A phenylalanine on a surface loop stood out at this site, lying between the two CDRs with which the starting nanobody met it. It belonged to the target, a rhodanese-related sulfurtransferase from Hoeflea. All structures and binding effects here were computed estimates, not measurements.

Target sequence: MYWKQTRRQFLGAAAMLMITPHPAAASGLRDVTPRDAYEALETDPSIVVLDIRTPFEFKRGHIEGAINIDFYAKDFADRIMALEPGRTYVMYCHAGGRSHALMRAFTRTDFKDVMHIPAGFSGWRRERLPYVR

Starting nanobody: EVQLQASGGGLVQPGGSLRLSCAASGITVSDYAFSWYRQAPGKQREVVATIITAGFTYYQDSVEGRFTISRDMAKNTVYLQMNSLKPEDTAVYFCNAVSFEDPSDEYWGQGTQVTVSS

Here is the predicted structure of the unmutated complex.
Amino acid sequence: MYWKQTRRQFLGAAAMLMITPHPAAASGLRDVTPRDAYEALETDPSIVVLDIRTPFEFKRGHIEGAINIDFYAKDFADRIMALEPGRTYVMYCHAGGRSHALMRAFTRTDFKDVMHIPAGFSGWRRERLPYVR
Amino acid sequence: EVQLQASGGGLVQPGGSLRLSCAASGITVSDYAFSWYRQAPGKQREVVATIITAGFTYYQDSVEGRFTISRDMAKNTVYLQMNSLKPEDTAVYFCNAVSFEDPSDEYWGQGTQVTVSS
Repeated sequence: MYWKQTRRQFLGAAAMLMITPHPAAASGLRDVTPRDAYEALETDPSIVVLDIRTPFEFKRGHIEGAINIDFYAKDFADRIMALEPGRTYVMYCHAGGRSHALMRAFTRTDFKDVMHIPAGFSGWRRERLPYVR
Repeated sequence: EVQLQASGGGLVQPGGSLRLSCAASGITVSDYAFSWYRQAPGKQREVVATIITAGFTYYQDSVEGRFTISRDMAKNTVYLQMNSLKPEDTAVYFCNAVSFEDPSDEYWGQGTQVTVSS
């Protein structure tokens, strides 16, 4: 049928070019869904996952490979600013409150490419996406 | 009851300094993002400075380098140090607190008038 043949030909160079009209991945400080973040992480293993919840929340479950920097810790700002600003980040908290505050702070920093999950880890779990303990 | 008591406004000459205080009761300042807003006559209220945690602050471009937001955990108070004041800084200043855990948990202080005039 037409759709099946287009899909096979779509794997060709011309079809791939039509699917990706710009050569670079999306960038900037932006909100993403849990599923969009998951797809980005599957595509690019260099993305740093930043979990700003408490150690107690982190131990109860977190996105695999996440770095935990406790938002309430006295050294929070120092630890965030020690991160490489040129990297791409996926960043979340539990339900978006703490992570929205950090996103506002990022507008005045050299961090340029942050995928914020406003639904947080609670949204990640609601979507039944994989996580670790 | 939660209260944000803003104070420290007044009349000052251009180039002068003022320090605004926002004393909080009923909440702990470290659990909230604090901002100073200002509203000049005939203008919309605008954010001037925000403090998230120690070391994370941000400022409106027109005040950066002149204003400093800070907090004193022992006094449960947020400050705005305003230096090199200009006539365009004339406004009513308000403090605002928004909970990190529940964004619907928001409080406003009463305004304090700042007037910069020769």

Numbering runs sequentially along each chain, not by an antibody scheme. The phenylalanine was target F71. Beside it lay a hydrophobic helical patch (F76, A77, I80, M81, L102 and A105) and the arginines R98, R104 and R108. Each trial mutated the best binder so far, the incumbent.

## Trial 1: Y59F

Binder Y59, in CDR2, hydrogen-bonded through its backbone to target R108. The Y59F form was predicted to grip the target about as tightly as the starting design, which remained the incumbent. F59 kept the bond, which needed no side-chain hydroxyl.

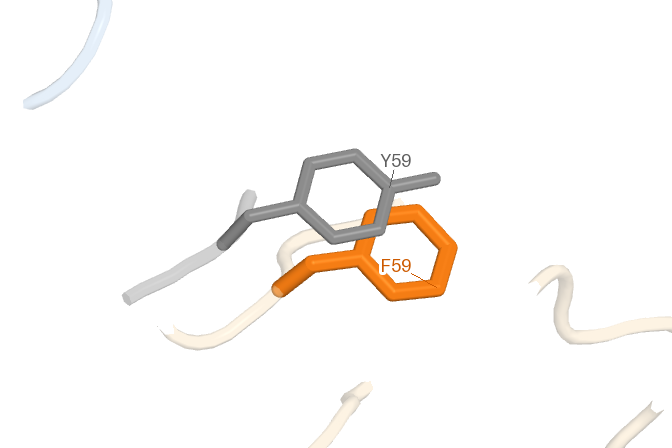
Y59F, with the old side chain gray and the new one orange; target residues, blue elsewhere, are too distant to be drawn. Only one of the repeated predictions is pictured each time, with dashes for its possible hydrogen bonds; a bond that most other predictions lack is treated as absent in the text.

## Trial 2: Y58H and F100M

Binder Y58 (CDR2) hydrogen-bonded to target R104 and lay against R104 and R108. Binder F100 (CDR3) touched target F71 and A101 and made a backbone-to-backbone hydrogen bond with R98. Swapping in Y58H and F100M gave a much weaker predicted binder. The pair could not be placed reliably, and either lost six-membered ring might have mattered.

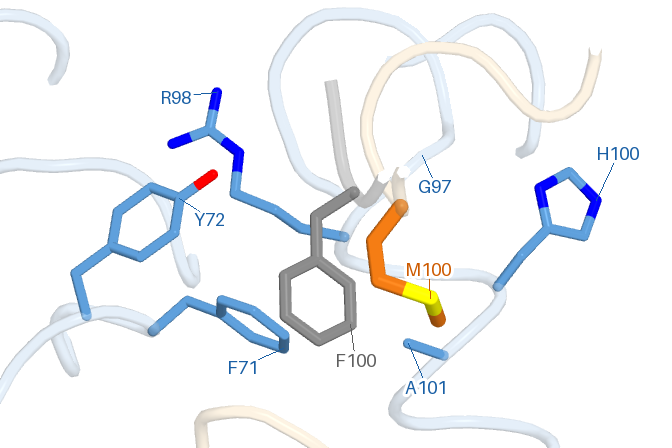
F100M laid onto the incumbent's pose, near target F71, R98 and A101.

## Trial 3: E101Y

Binder E101, in CDR3, formed a salt bridge with target R98 and a hydrogen bond with Y72. E101Y appeared to leave predicted affinity lower. Its pose was uncertain; presumably neutral, bulky tyrosine was a poor substitute for a carboxylate beside arginine.

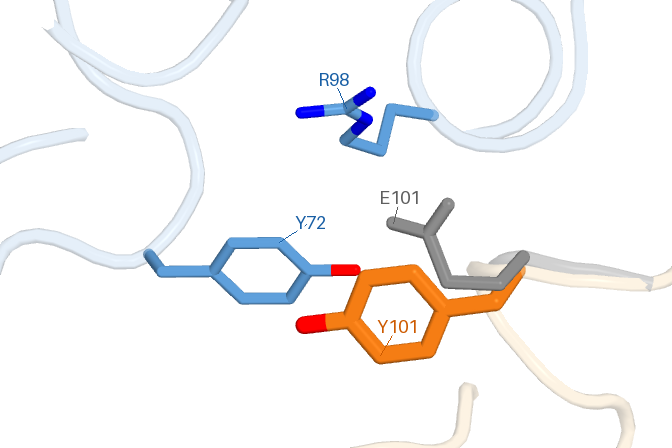
E101Y superimposed on the incumbent's pose, with target Y72 and R98.

## Trial 4: T53E and Y59M

Binder T53, in CDR2, rested on target F71, while Y59 made its backbone bond to R108. With T53E and Y59M, modelled engagement was greatly reduced. No dependable pose emerged. A charge against the aromatic ring was a plausible cause, though the mutations were not separated.

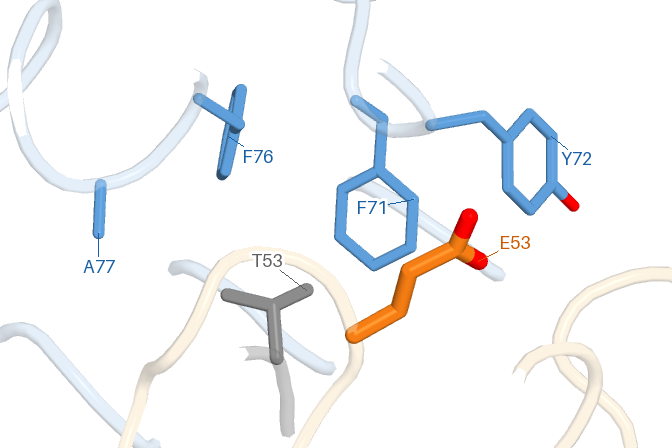
T53E laid onto the incumbent's pose, near target F71, Y72 and F76.

## Trial 5: G55D and F100S

Binder G55, in CDR2, only grazed target A77, whereas F100 covered F71 and A101. The G55D/F100S mutant was expected to bind far less avidly than the incumbent. Its placement was unclear. Serine may have left hydrophobic surface uncovered, or aspartate may have brought unwelcome charge.

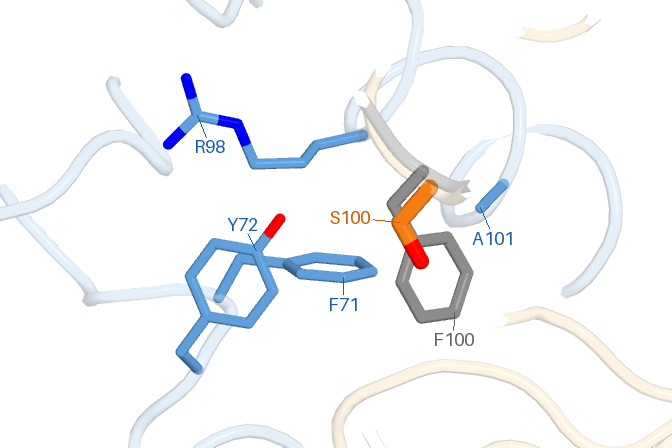
F100S overlaid on the incumbent's pose, with target F71, R98 and A101.

## Trial 6: F56Y and F100W

Binder F56, in CDR2, sat in the target's hydrophobic patch, and F100 lay on F71 and A101. The F56Y/F100W form was predicted to grip much less tightly. It had no trustworthy pose. Burying a hydroxyl at 56 or crowding position 100 could each have been responsible.

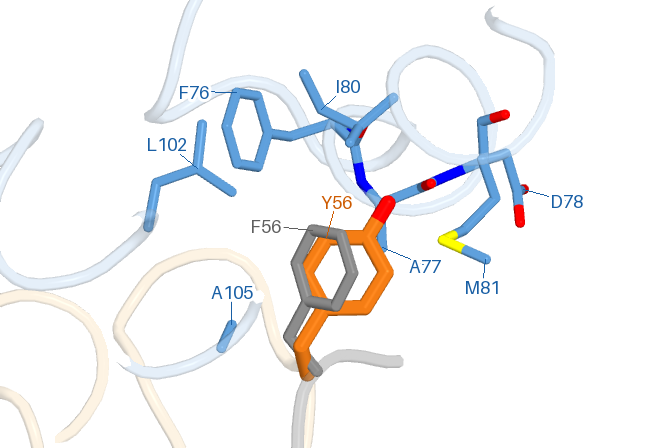
F56Y laid onto the incumbent's pose, among target F76, I80, M81 and L102.

## Trial 7: F56W and F100L

The same binder rings were mutated, F56 in the patch and F100 on target F71 and A101. Swapping in F56W and F100L gave a stronger predicted binder, which became the incumbent.

W56 touched the same residues as F56, perhaps covering them more fully. L100 lay against F71 and R98 and kept the backbone bond. Binder P103 gained contact with target G96, G97 and H100, while Y58 lost its hydrogen bond to R104, and E101 its links to Y72 and R98. Closer packing may have outweighed these polar losses, but neither mutation could be credited alone.

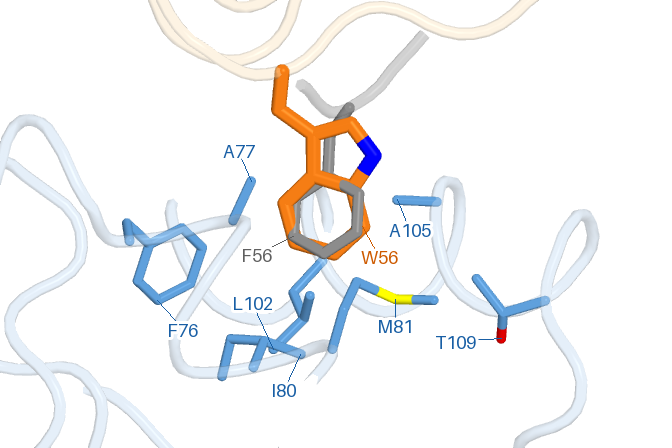
F56W among target F76, A77, I80, M81, L102 and A105.

## Trial 8: I52N

Binder I52, in CDR2, pressed against target A101. I52N seemed to leave predicted affinity far lower. No pose could be assigned with confidence. An amide facing alanine's methyl group would probably shed water without finding a hydrogen-bond partner.

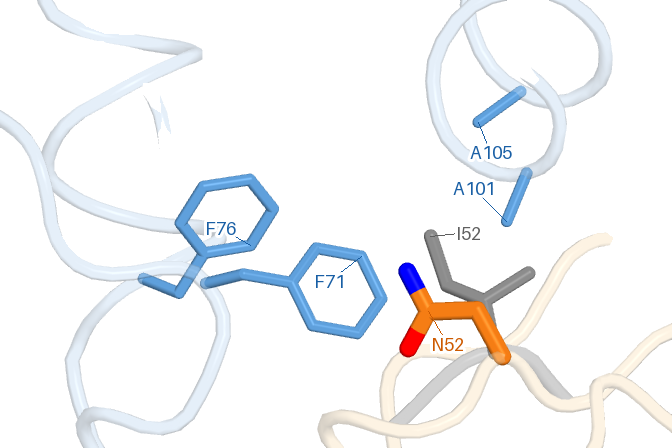
I52N overlaid on the incumbent's pose, near target F71, F76, A101 and A105.

## Trial 9: Y58V and L100V

Binder Y58 now touched target R104, A105 and R108, and L100 touched F71 and R98. With Y58V and L100V, computed engagement fell sharply. The pose was unresolved, and valine may have been too short at either position.

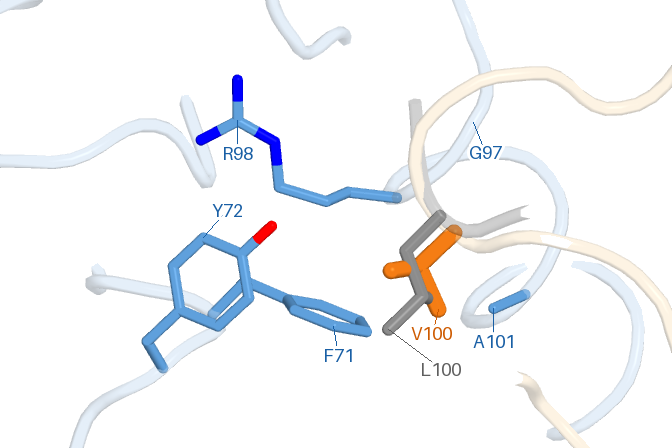
L100V with target F71, G97, R98 and A101.

## Trial 10: G55P and P103W

Binder G55 brushed target A77, and P103, in CDR3, fitted against G96, G97 and H100. The G55P/P103W mutant was expected to bind far less avidly. It could not be positioned reliably. Proline might have strained CDR2, or tryptophan might have been too large so near the target's backbone.

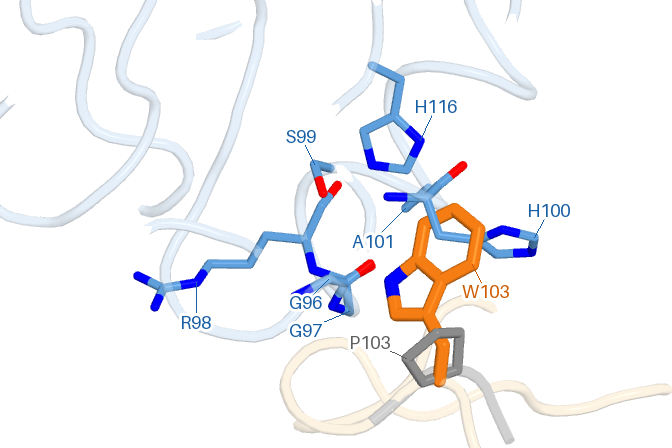
P103W laid onto the incumbent's pose, near target G96, G97 and H100.

## Trial 11: S35Y

In the incumbent, binder S35, in CDR1, hydrogen-bonded to target R104. The S35Y form was predicted to grip much more tightly and became the incumbent. Y35 lay against R104, and Y58 gave up its own contact there. An aromatic ring can cover an arginine's long side chain and attract its charge, which probably offered more than serine's hydrogen bond.

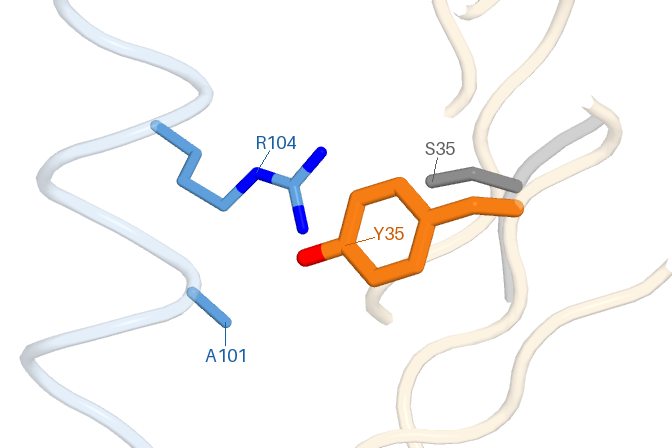
S35Y beside target A101 and R104.

## Trial 12: T53L

Binder T53 still rested on target F71. Swapping in T53L produced a much weaker predicted binder. L53 also touched F71, so the contacts did not explain the loss. With leucine and, in a pair, glutamate both faring badly, the position may have needed threonine's compact shape.

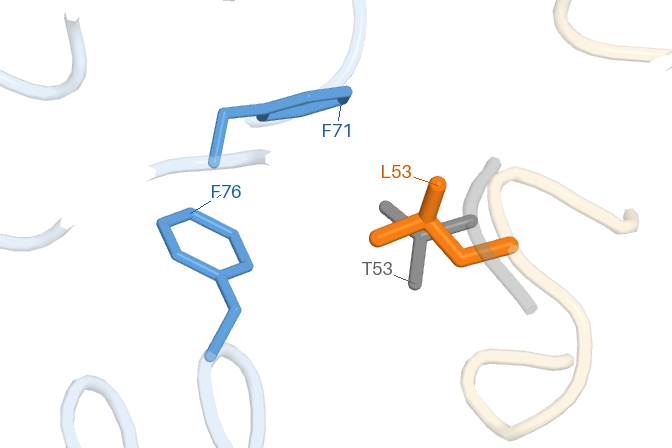
T53L beside target F71 and F76.

## Trial 13: Y58L and L100F

Binder Y58 lay on target A105 and R108, and L100 on F71 and R98. Together, Y58L and L100F appeared to leave predicted affinity far lower. L58 kept A105 but lost R108, while F100 retained leucine's contacts and added A101. This hinted that uncovering R108 was costly, although the return to phenylalanine could also have hurt.

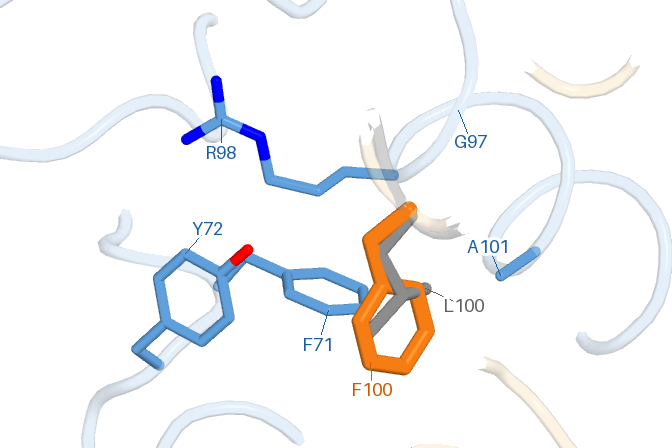
L100F with target F71, R98 and A101.

## Trial 14: W56Y and L100Q

Binder W56 occupied the hydrophobic patch, and L100 met target F71 and R98. With W56Y and L100Q, modelled engagement was greatly reduced. No credible pose was found. Both mutations brought polar tips to largely nonpolar contacts, a likely cost that could not be divided between them.

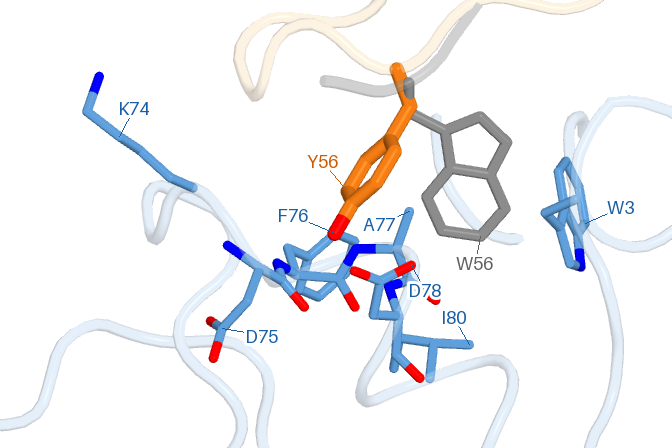
W56Y superimposed on the incumbent's pose, near target F76, A77 and I80.

## Trial 15: Y35L and P103I

Binder Y35 covered target R104, and P103 adjoined G96, G97 and H100. The Y35L/P103I mutant was expected to bind far less avidly. Its pose was doubtful. Losing the ring beside arginine, or proline's restraint on CDR3, might have accounted for this.

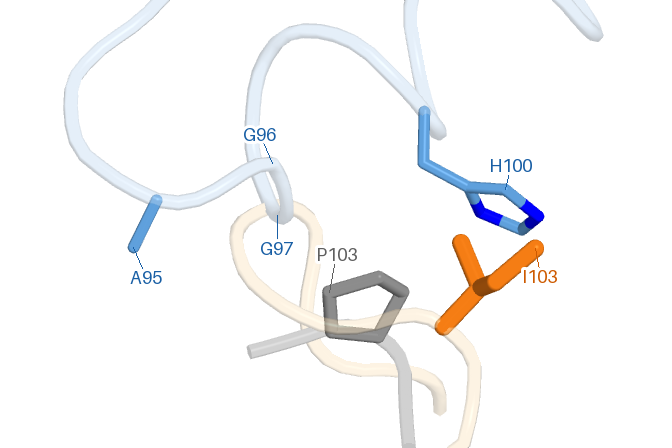
P103I laid onto the incumbent's pose, with target G96, G97 and H100.

## Trial 16: G55N and Y59F

Binder G55 scarcely reached target A77, and Y59 made its backbone bond to R108. The G55N/Y59F form was predicted to grip more tightly and became the incumbent. N55 hydrogen-bonded to the backbone of target K74, while F59 lost its bond and only skimmed R108. Since Y59F alone had changed little, asparagine was the likelier contributor, though that test used an earlier design.

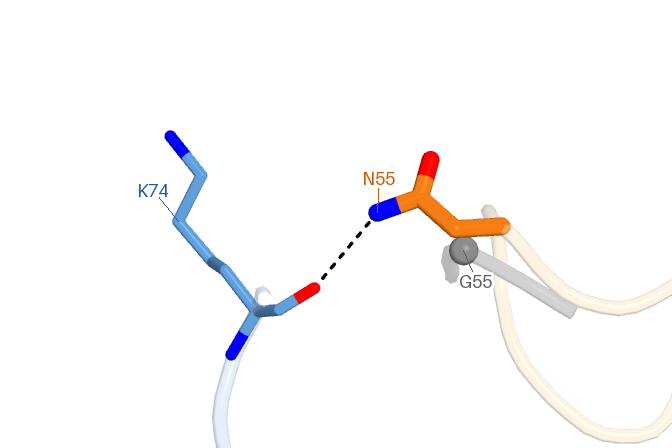
G55N beside target K74.

## Trial 17: Y58W

Binder Y58 lay against target A105 and R108. Swapping in Y58W gave a much weaker predicted binder. W58 kept only R108, and the pose shifted: binder W56 left I80 and M81 and gained F71, while N55 lost its bond to K74. The larger ring apparently levered CDR2 out of its seat.

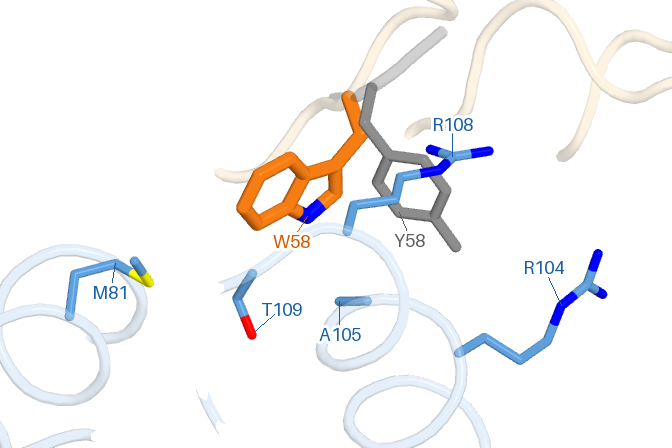
Y58W near target R104, A105 and R108.

## The final design and the target's preferences

The best design came from trial 16 and carried S35Y, G55N, F56W, Y59F and F100L. It was predicted to bind far more strongly than the start, with a confidently modelled interface.

Final nanobody: EVQLQASGGGLVQPGGSLRLSCAASGITVSDYAFYWYRQAPGKQREVVATIITANWTYFQDSVEGRFTISRDMAKNTVYLQMNSLKPEDTAVYFCNAVSLEDPSDEYWGQGTQVTVSS

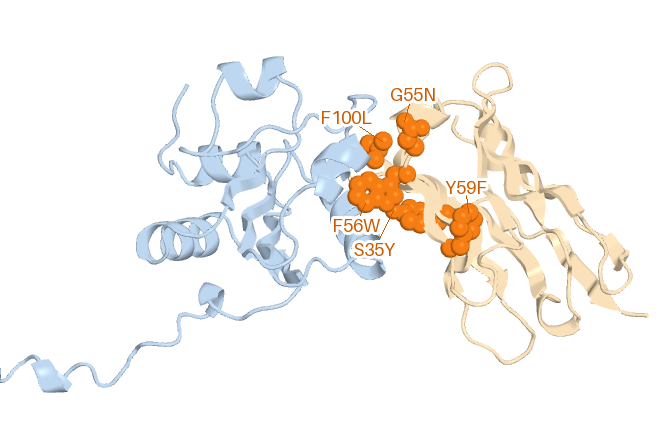
The final complex, with the target pale blue, the binder pale orange and side chains differing from the start as orange spheres.

The predictions favored a large aromatic, W56, in the target's hydrophobic patch, flanked by nonpolar I52 on A101 and compact T53 on F71. They also favored tyrosines against the helical arginines: Y35 on R104, the clearest single gain, and Y58 across A105 and R108. Framework Y37 added a hydrogen bond to R104. At the edge, N55 offered a neutral amide to the K74 backbone, and position 59 accepted tyrosine or phenylalanine.

In CDR3, the favored arrangement put L100 against target F71 and R98 and P103 against G96, G97 and H100, with backbone hydrogen bonds from L100 to R98 and from E101 to G97.

Single mutations argued against asparagine at 52, leucine at 53, tryptophan at 58 and, on the starting design, tyrosine at 101. Paired mutations cautioned, less conclusively, against tyrosine at 56, smaller residues at 58, polar residues at 100 and replacing P103.